Mutating a nanobody against a pentapeptide repeat protein

The target is a pentapeptide repeat-containing protein from Eubacteriales, possibly a single domain of it: MRMFEQEEYDGQDFAGLKEPEQQVEELKFHDCRFDGGDFSESVFKNCSFEKCRFTGARLGACRFEHCSIVNCTFQYAGLFAAVFEECKLTGTVFVGANTASIQIIGGDWSYTDLREMDFYKMELENINFRGADLNRAKLEKCRIKNCDFEGAMISGASFRQSDLRDSNLGATDILGADFRGARIDVQQAIDMARALGAKFEP

The starting binder is this nanobody, numbered sequentially along its chain: EVQLVESGGGLVQPGGSLRLSCAASGYTVGDNMMGWYRQAPGKGREFVAAIFVFGNTYYADSVKGRFTISRDNSKNTVYLQMNSLRAEDTAVYYCAALGEGPDDPDYWGQGTQVTVSS

All structures and effects on binding here are computed, and none has been tested by experiment.

Problem. The binder's Asp103, in CDR3, forms a salt bridge with target Arg130 and both touches and hydrogen-bonds to target Tyr111. What does Asp103Gly do?

Solution. Computed binding goes down sharply, and the candidate cannot be placed reliably on the target. Glycine has no side chain, so it probably forfeits all these interactions while loosening the loop. The starting design remains the running best.

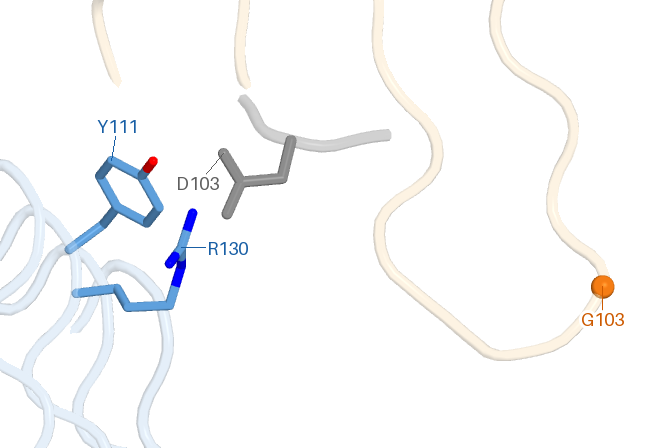
Asp103Gly overlaid on the starting pose near target Tyr111 and Arg130, with the old side chain gray, the new residue orange and target residues blue. The close-ups each come from a single predicted structure, whose polar contacts are dashed; the description keeps to bonds found in a majority of the models.

Problem. In CDR2, the binder's Phe54 lies against target Lys51, Arg53, Asn71, Cys72 and Thr73. How does Phe54Arg compare?

Solution. It is a much poorer predicted binder, with no dependable bound structure. Arginine replaces a flat ring with a flexible, positive chain, which the target's lysine and arginine likely repel.

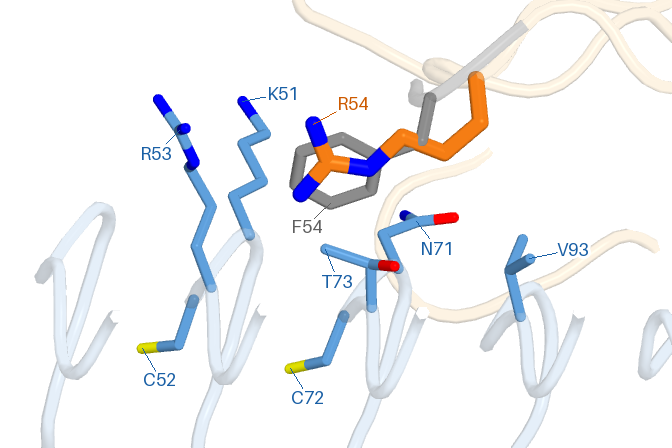
Phe54Arg beside target Lys51, Arg53, Asn71 and Thr73.

Problem. Asp103Val puts a small branched hydrocarbon where the binder's aspartate meets target Tyr111 and Arg130. What follows?

Solution. A predicted loss follows, milder than with glycine, and the binding geometry is uncertain. Valine may preserve some bulk and backbone restraint, but its side chain offers neither a charge nor a hydrogen bond.

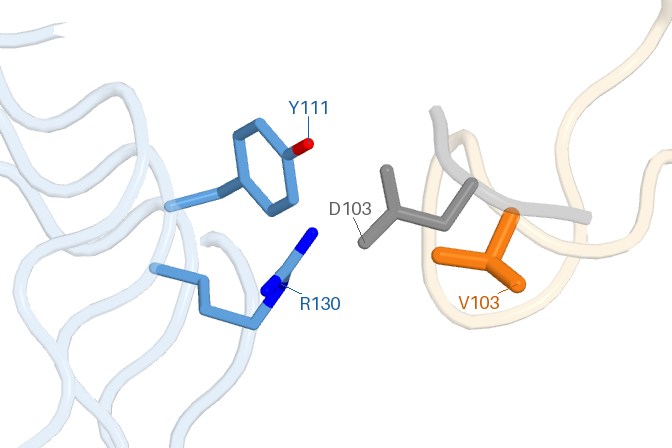
Asp103Val near target Tyr111 and Arg130.

Problem. The binder's Glu100, in CDR3, makes a salt bridge with target Lys88. What is the effect of Glu100Asn?

Solution. The candidate underperforms in silico and settles into no clear orientation. Asparagine is polar but shorter and neutral, which suggests that charge or reach matters opposite the lysine.

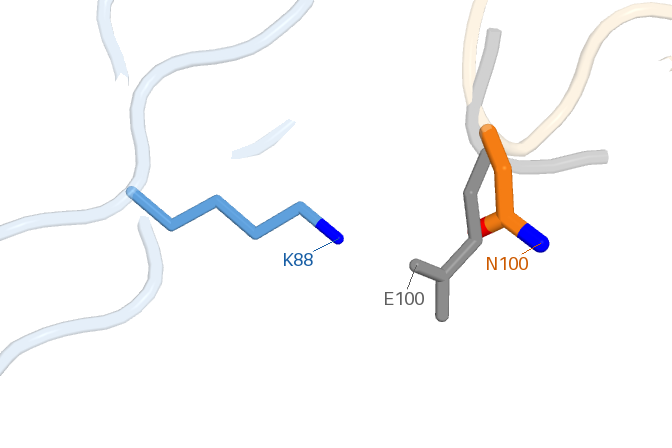
Glu100Asn near target Lys88.

Problem. Phe54Val exchanges the binder's ring on the target patch around Arg53 and Asn71 for a smaller hydrophobic group. How does it fare?

Solution. The predicted loss is large, and the modeled complex is unreliable. Hydrophobicity alone seems insufficient, since valine can span far less of this patch.

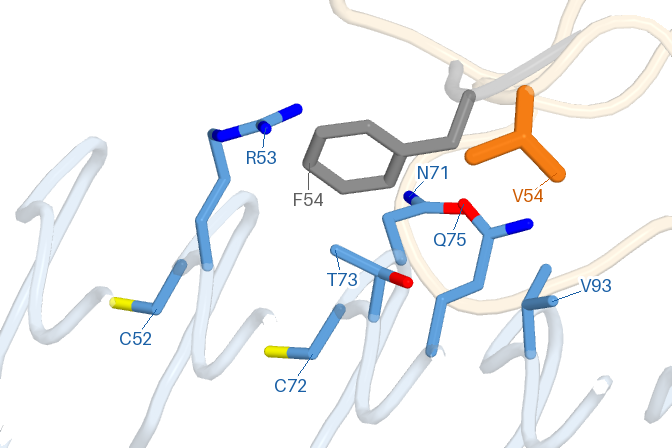
Phe54Val with target Arg53, Asn71, Cys72 and Thr73.

Problem. The binder's Phe52, also in CDR2, rests against target Gly91 and Tyr111. What happens with Phe52Ser?

Solution. Computed binding falls steeply, leaving no trustworthy pose. A target glycine leaves room for a bulky partner, and small, polar serine probably leaves that space unfilled.

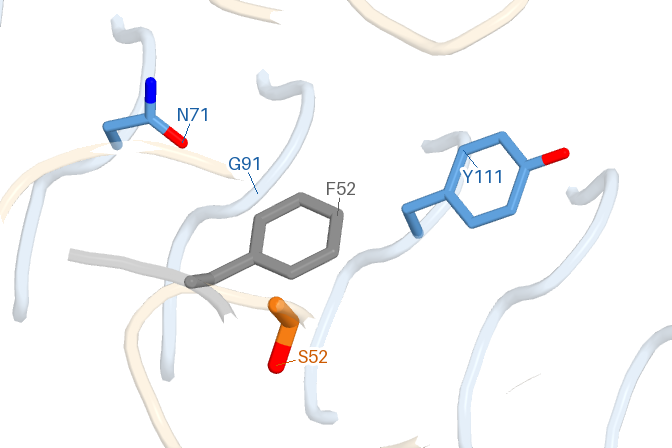
Phe52Ser near target Asn71, Gly91 and Tyr111.

Problem. Phe52Leu sets an aliphatic chain in place of the binder's ring over target Gly91 and Tyr111. What is the result?

Solution. Predicted binding is about unchanged, and the mutation is not carried forward. Leucine only grazes target Tyr111. The binder's Val53 and Phe54 leave target Lys51, and Phe54 trades target Arg53 for Val93. Meanwhile, binder Asn56 gains a hydrogen bond to target Asp113, and binder Tyr58 one to the backbone of target Gly131. Leucine seems large enough to sustain the interface, with the gains offsetting the losses.

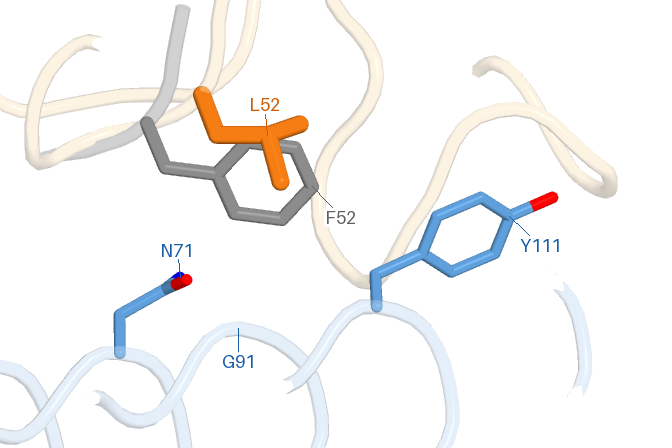
Phe52Leu near target Asn71, Gly91 and Tyr111.

Problem. The binder's Pro102, in CDR3, sits against target Tyr111. How does Pro102Trp change things?

Solution. The candidate badly underperforms in silico, and its placement is doubtful. Proline rings often fit well against aromatic ones. Tryptophan may crowd this spot, and it also removes proline's restraint on the loop.

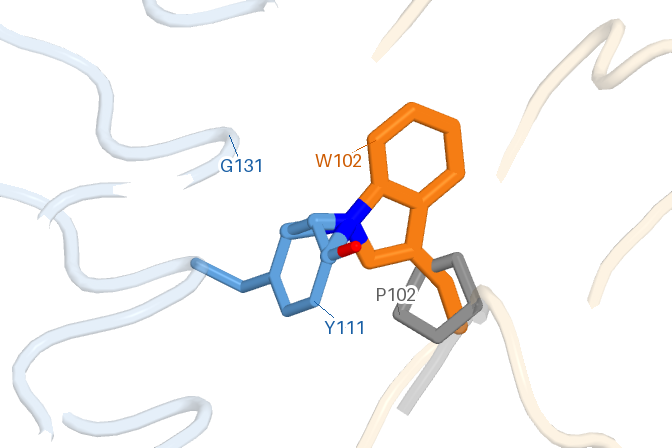
Pro102Trp near target Tyr111 and Gly131.

Problem. What does Phe52Val do at the binder position that covers target Gly91 and Tyr111?

Solution. It makes a far poorer predicted binder, without a convincing complex. Since leucine is tolerated while valine and serine are not, the site appears to need a hydrophobic side chain with some length.

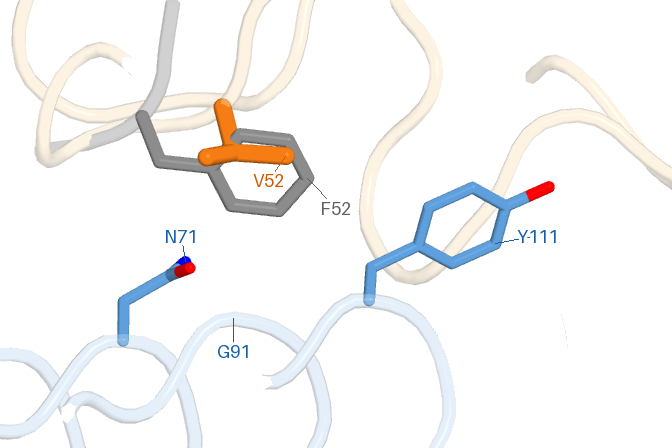
Phe52Val near target Asn71, Gly91 and Tyr111.

Problem. Phe54Tyr adds a hydroxyl to the binder's ring beside target Lys51, Arg53, Asn71, Cys72 and Thr73. How does computed binding respond?

Solution. It goes down, though less than with arginine or valine, and the bound arrangement is unresolved. Keeping the ring probably limits the damage, while the hydroxyl may lack room or a hydrogen-bond partner.

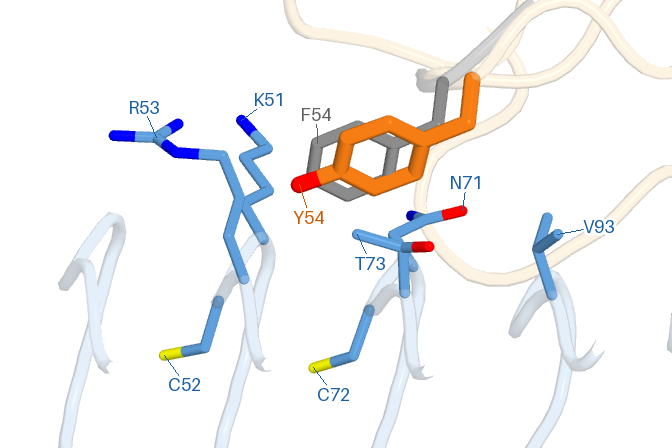
Phe54Tyr beside target Lys51, Arg53, Asn71 and Thr73.

Problem. Glu100Phe swaps the binder's salt-bridge partner for target Lys88 with an aromatic ring. What should we expect?

Solution. The outcome is a large predicted loss, with no well-defined way of docking. A ring can sometimes pair with lysine, but here it likely adds awkward bulk on top of losing the charge.

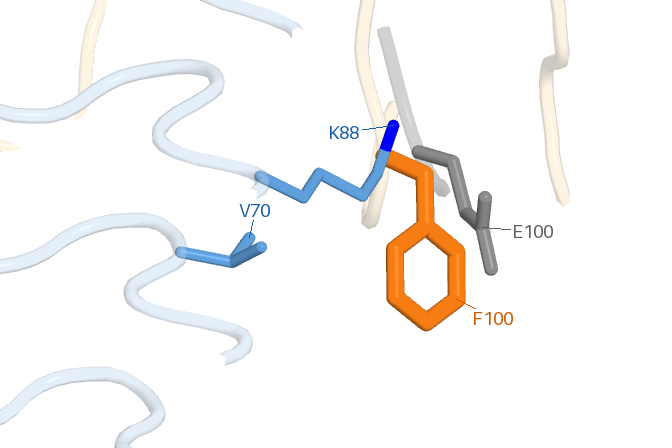
Glu100Phe near target Val70 and Lys88.

Problem. Pro102Gly removes the binder's proline ring from its contact with target Tyr111. How does this candidate compare?

Solution. It is a poorer predicted binder of uncertain pose, though it suffers less than the tryptophan candidate. Both results fit a need for a compact, rigid residue, with excess bulk apparently costlier than a gap.

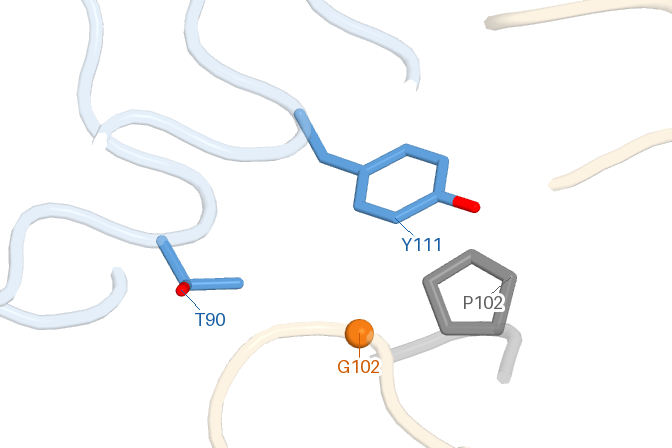
Pro102Gly overlaid on the starting pose near target Thr90 and Tyr111.

Problem. Glu100Tyr offers target Lys88 a phenol in place of the binder's carboxylate. What comes of it?

Solution. Computed binding drops heavily, and no reliable complex emerges. The hydroxyl does not seem to substitute for a charge. Every neutral replacement tried here loses, the bulky rings more than asparagine.

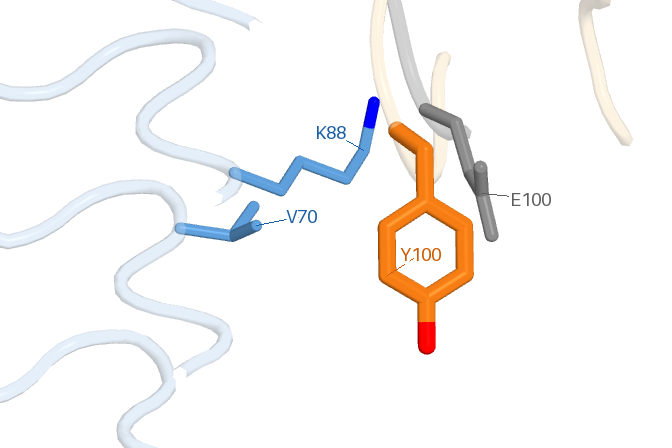
Glu100Tyr near target Val70 and Lys88.

Problem. The binder's Asn32, in CDR1, only brushes target Lys51. What is the effect of Asn32Pro?

Solution. The candidate outperforms the starting design in silico and becomes the running best. Proline has no consistent contact with the target. Elsewhere, binder Asn56 meets target Asp113, and binder Asp61 touches target Asp173, an unfavorable pairing of like charges. These contacts do not clearly explain the gain, but proline may steady CDR1 in a useful shape.

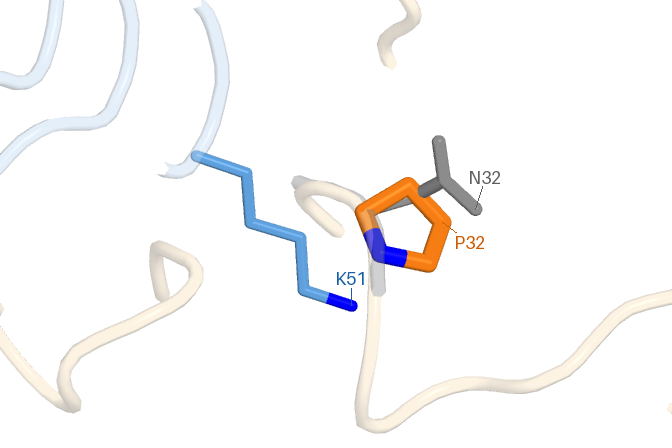
Asn32Pro near target Lys51.

Problem. The binder's Tyr59, in CDR2, makes marginal contact with target Met153. What does Tyr59Ile do when added to Asn32Pro?

Solution. It gives a predicted gain, so Asn32Pro/Tyr59Ile is now the running best. Isoleucine's contact with Met153 is just as faint. Binder Phe47 reaches target Tyr111, while binder Tyr58 meets target Gly131 but loses its contact with target Thr112 and its hydrogen bonds to the backbone of target Tyr111 and Asp113. The benefit is probably indirect, perhaps through the repositioning of Tyr58.

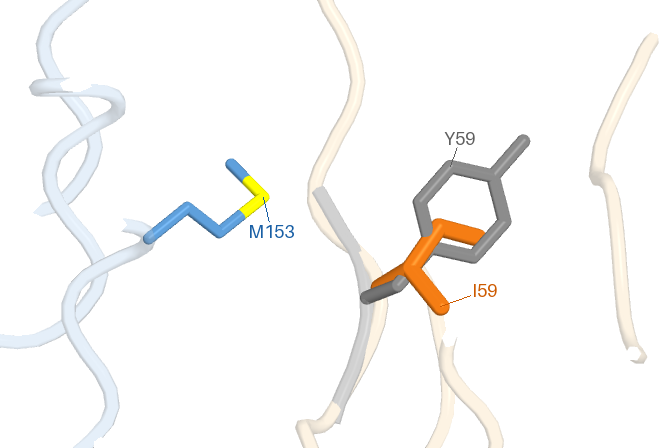
Tyr59Ile near target Met153.

Problem. The binder's Ile59 lies at the edge of contact with target Met153. How does Ile59Pro compare with the running best?

Solution. Computed binding goes down, and isoleucine stays. Proline makes fuller contact with Met153, binder Asp103 regains its salt bridge to target Arg130, which had lapsed in the running best, and binder Asp61 moves away from target Asp173. However, binder Phe47 leaves target Tyr111, and binder Lys64 loses a hydrogen bond to target Ser155. With contacts changing both ways, the cause is unclear. Proline lacks a backbone NH and may distort this stretch of the binder.

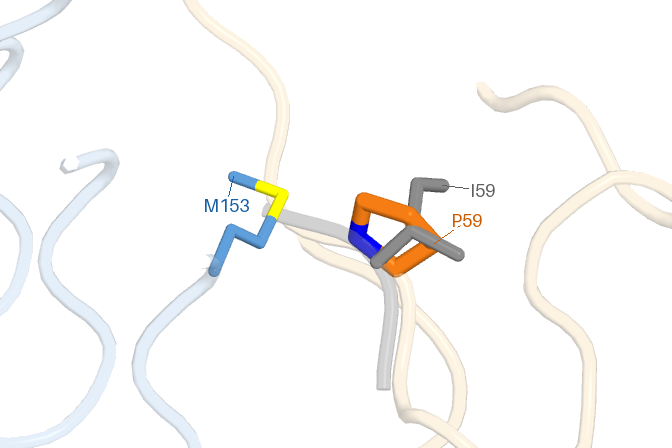
Ile59Pro near target Met153.

Problem. The binder's Asp106, in CDR3, has no lasting contact with the target. What happens when Asp106Lys reverses its charge in Asn32Pro/Tyr59Ile?

Solution. The candidate is a better predicted binder, and the mutation is kept. Lysine also stays clear of the target. Binder Glu100 gains contact with target Val70 and a backbone hydrogen bond with target Asn71, and binder Asp103 recovers its hydrogen bond to target Tyr111. The like-charge approach of binder Asp61 to target Asp173 disappears, as do the contacts of binder Phe47 with target Tyr111 and binder Val53 with target Asn71. A positive charge may ease repulsion within the acidic CDR3 and help it settle.

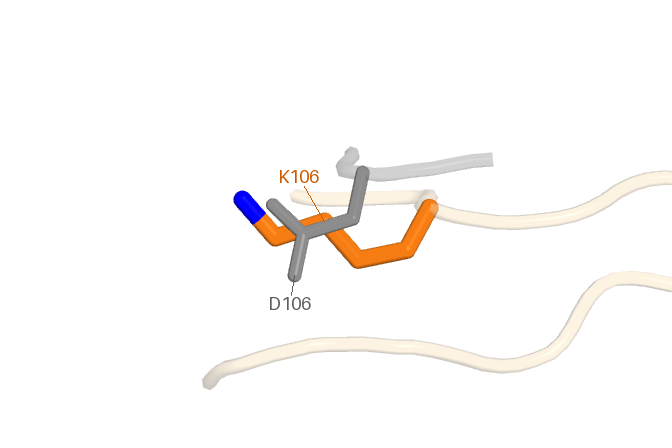
Asp106Lys, with no target residue close enough to be drawn.

The overall best is Asn32Pro/Tyr59Ile/Asp106Lys, a far better predicted binder than the start, with a confidently modeled interface. Its sequence is: EVQLVESGGGLVQPGGSLRLSCAASGYTVGDPMMGWYRQAPGKGREFVAAIFVFGNTYIADSVKGRFTISRDNSKNTVYLQMNSLRAEDTAVYYCAALGEGPDDPKYWGQGTQVTVSS

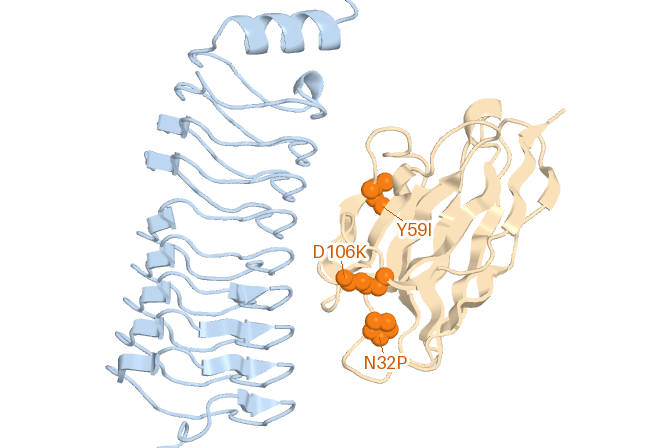
The final complex, with the target pale blue, the binder pale orange and the side chains at Pro32, Ile59 and Lys106 as orange spheres.

The predictions favor a binder whose CDR2 supplies broad hydrophobic surfaces: phenylalanine at 54 for the target patch around Lys51, Arg53 and Asn71, and phenylalanine or leucine at 52 near target Tyr111. In CDR3 they favor Glu100 opposite target Lys88, a compact Pro102 against target Tyr111, and Asp103 between target Tyr111 and Arg130. The binder's Met33, Val53, Asn56, Tyr58 and Lys64 also contact the target in the final model, but their preferences are untested.

They disfavor small side chains at binder positions 52 and 54, arginine or tyrosine at 54, neutral residues at 100 and 103, tryptophan or glycine at 102, and proline at 59. The predicted gains come from Pro32, Ile59 and Lys106, which touch the target little or not at all and probably help by positioning the residues that do.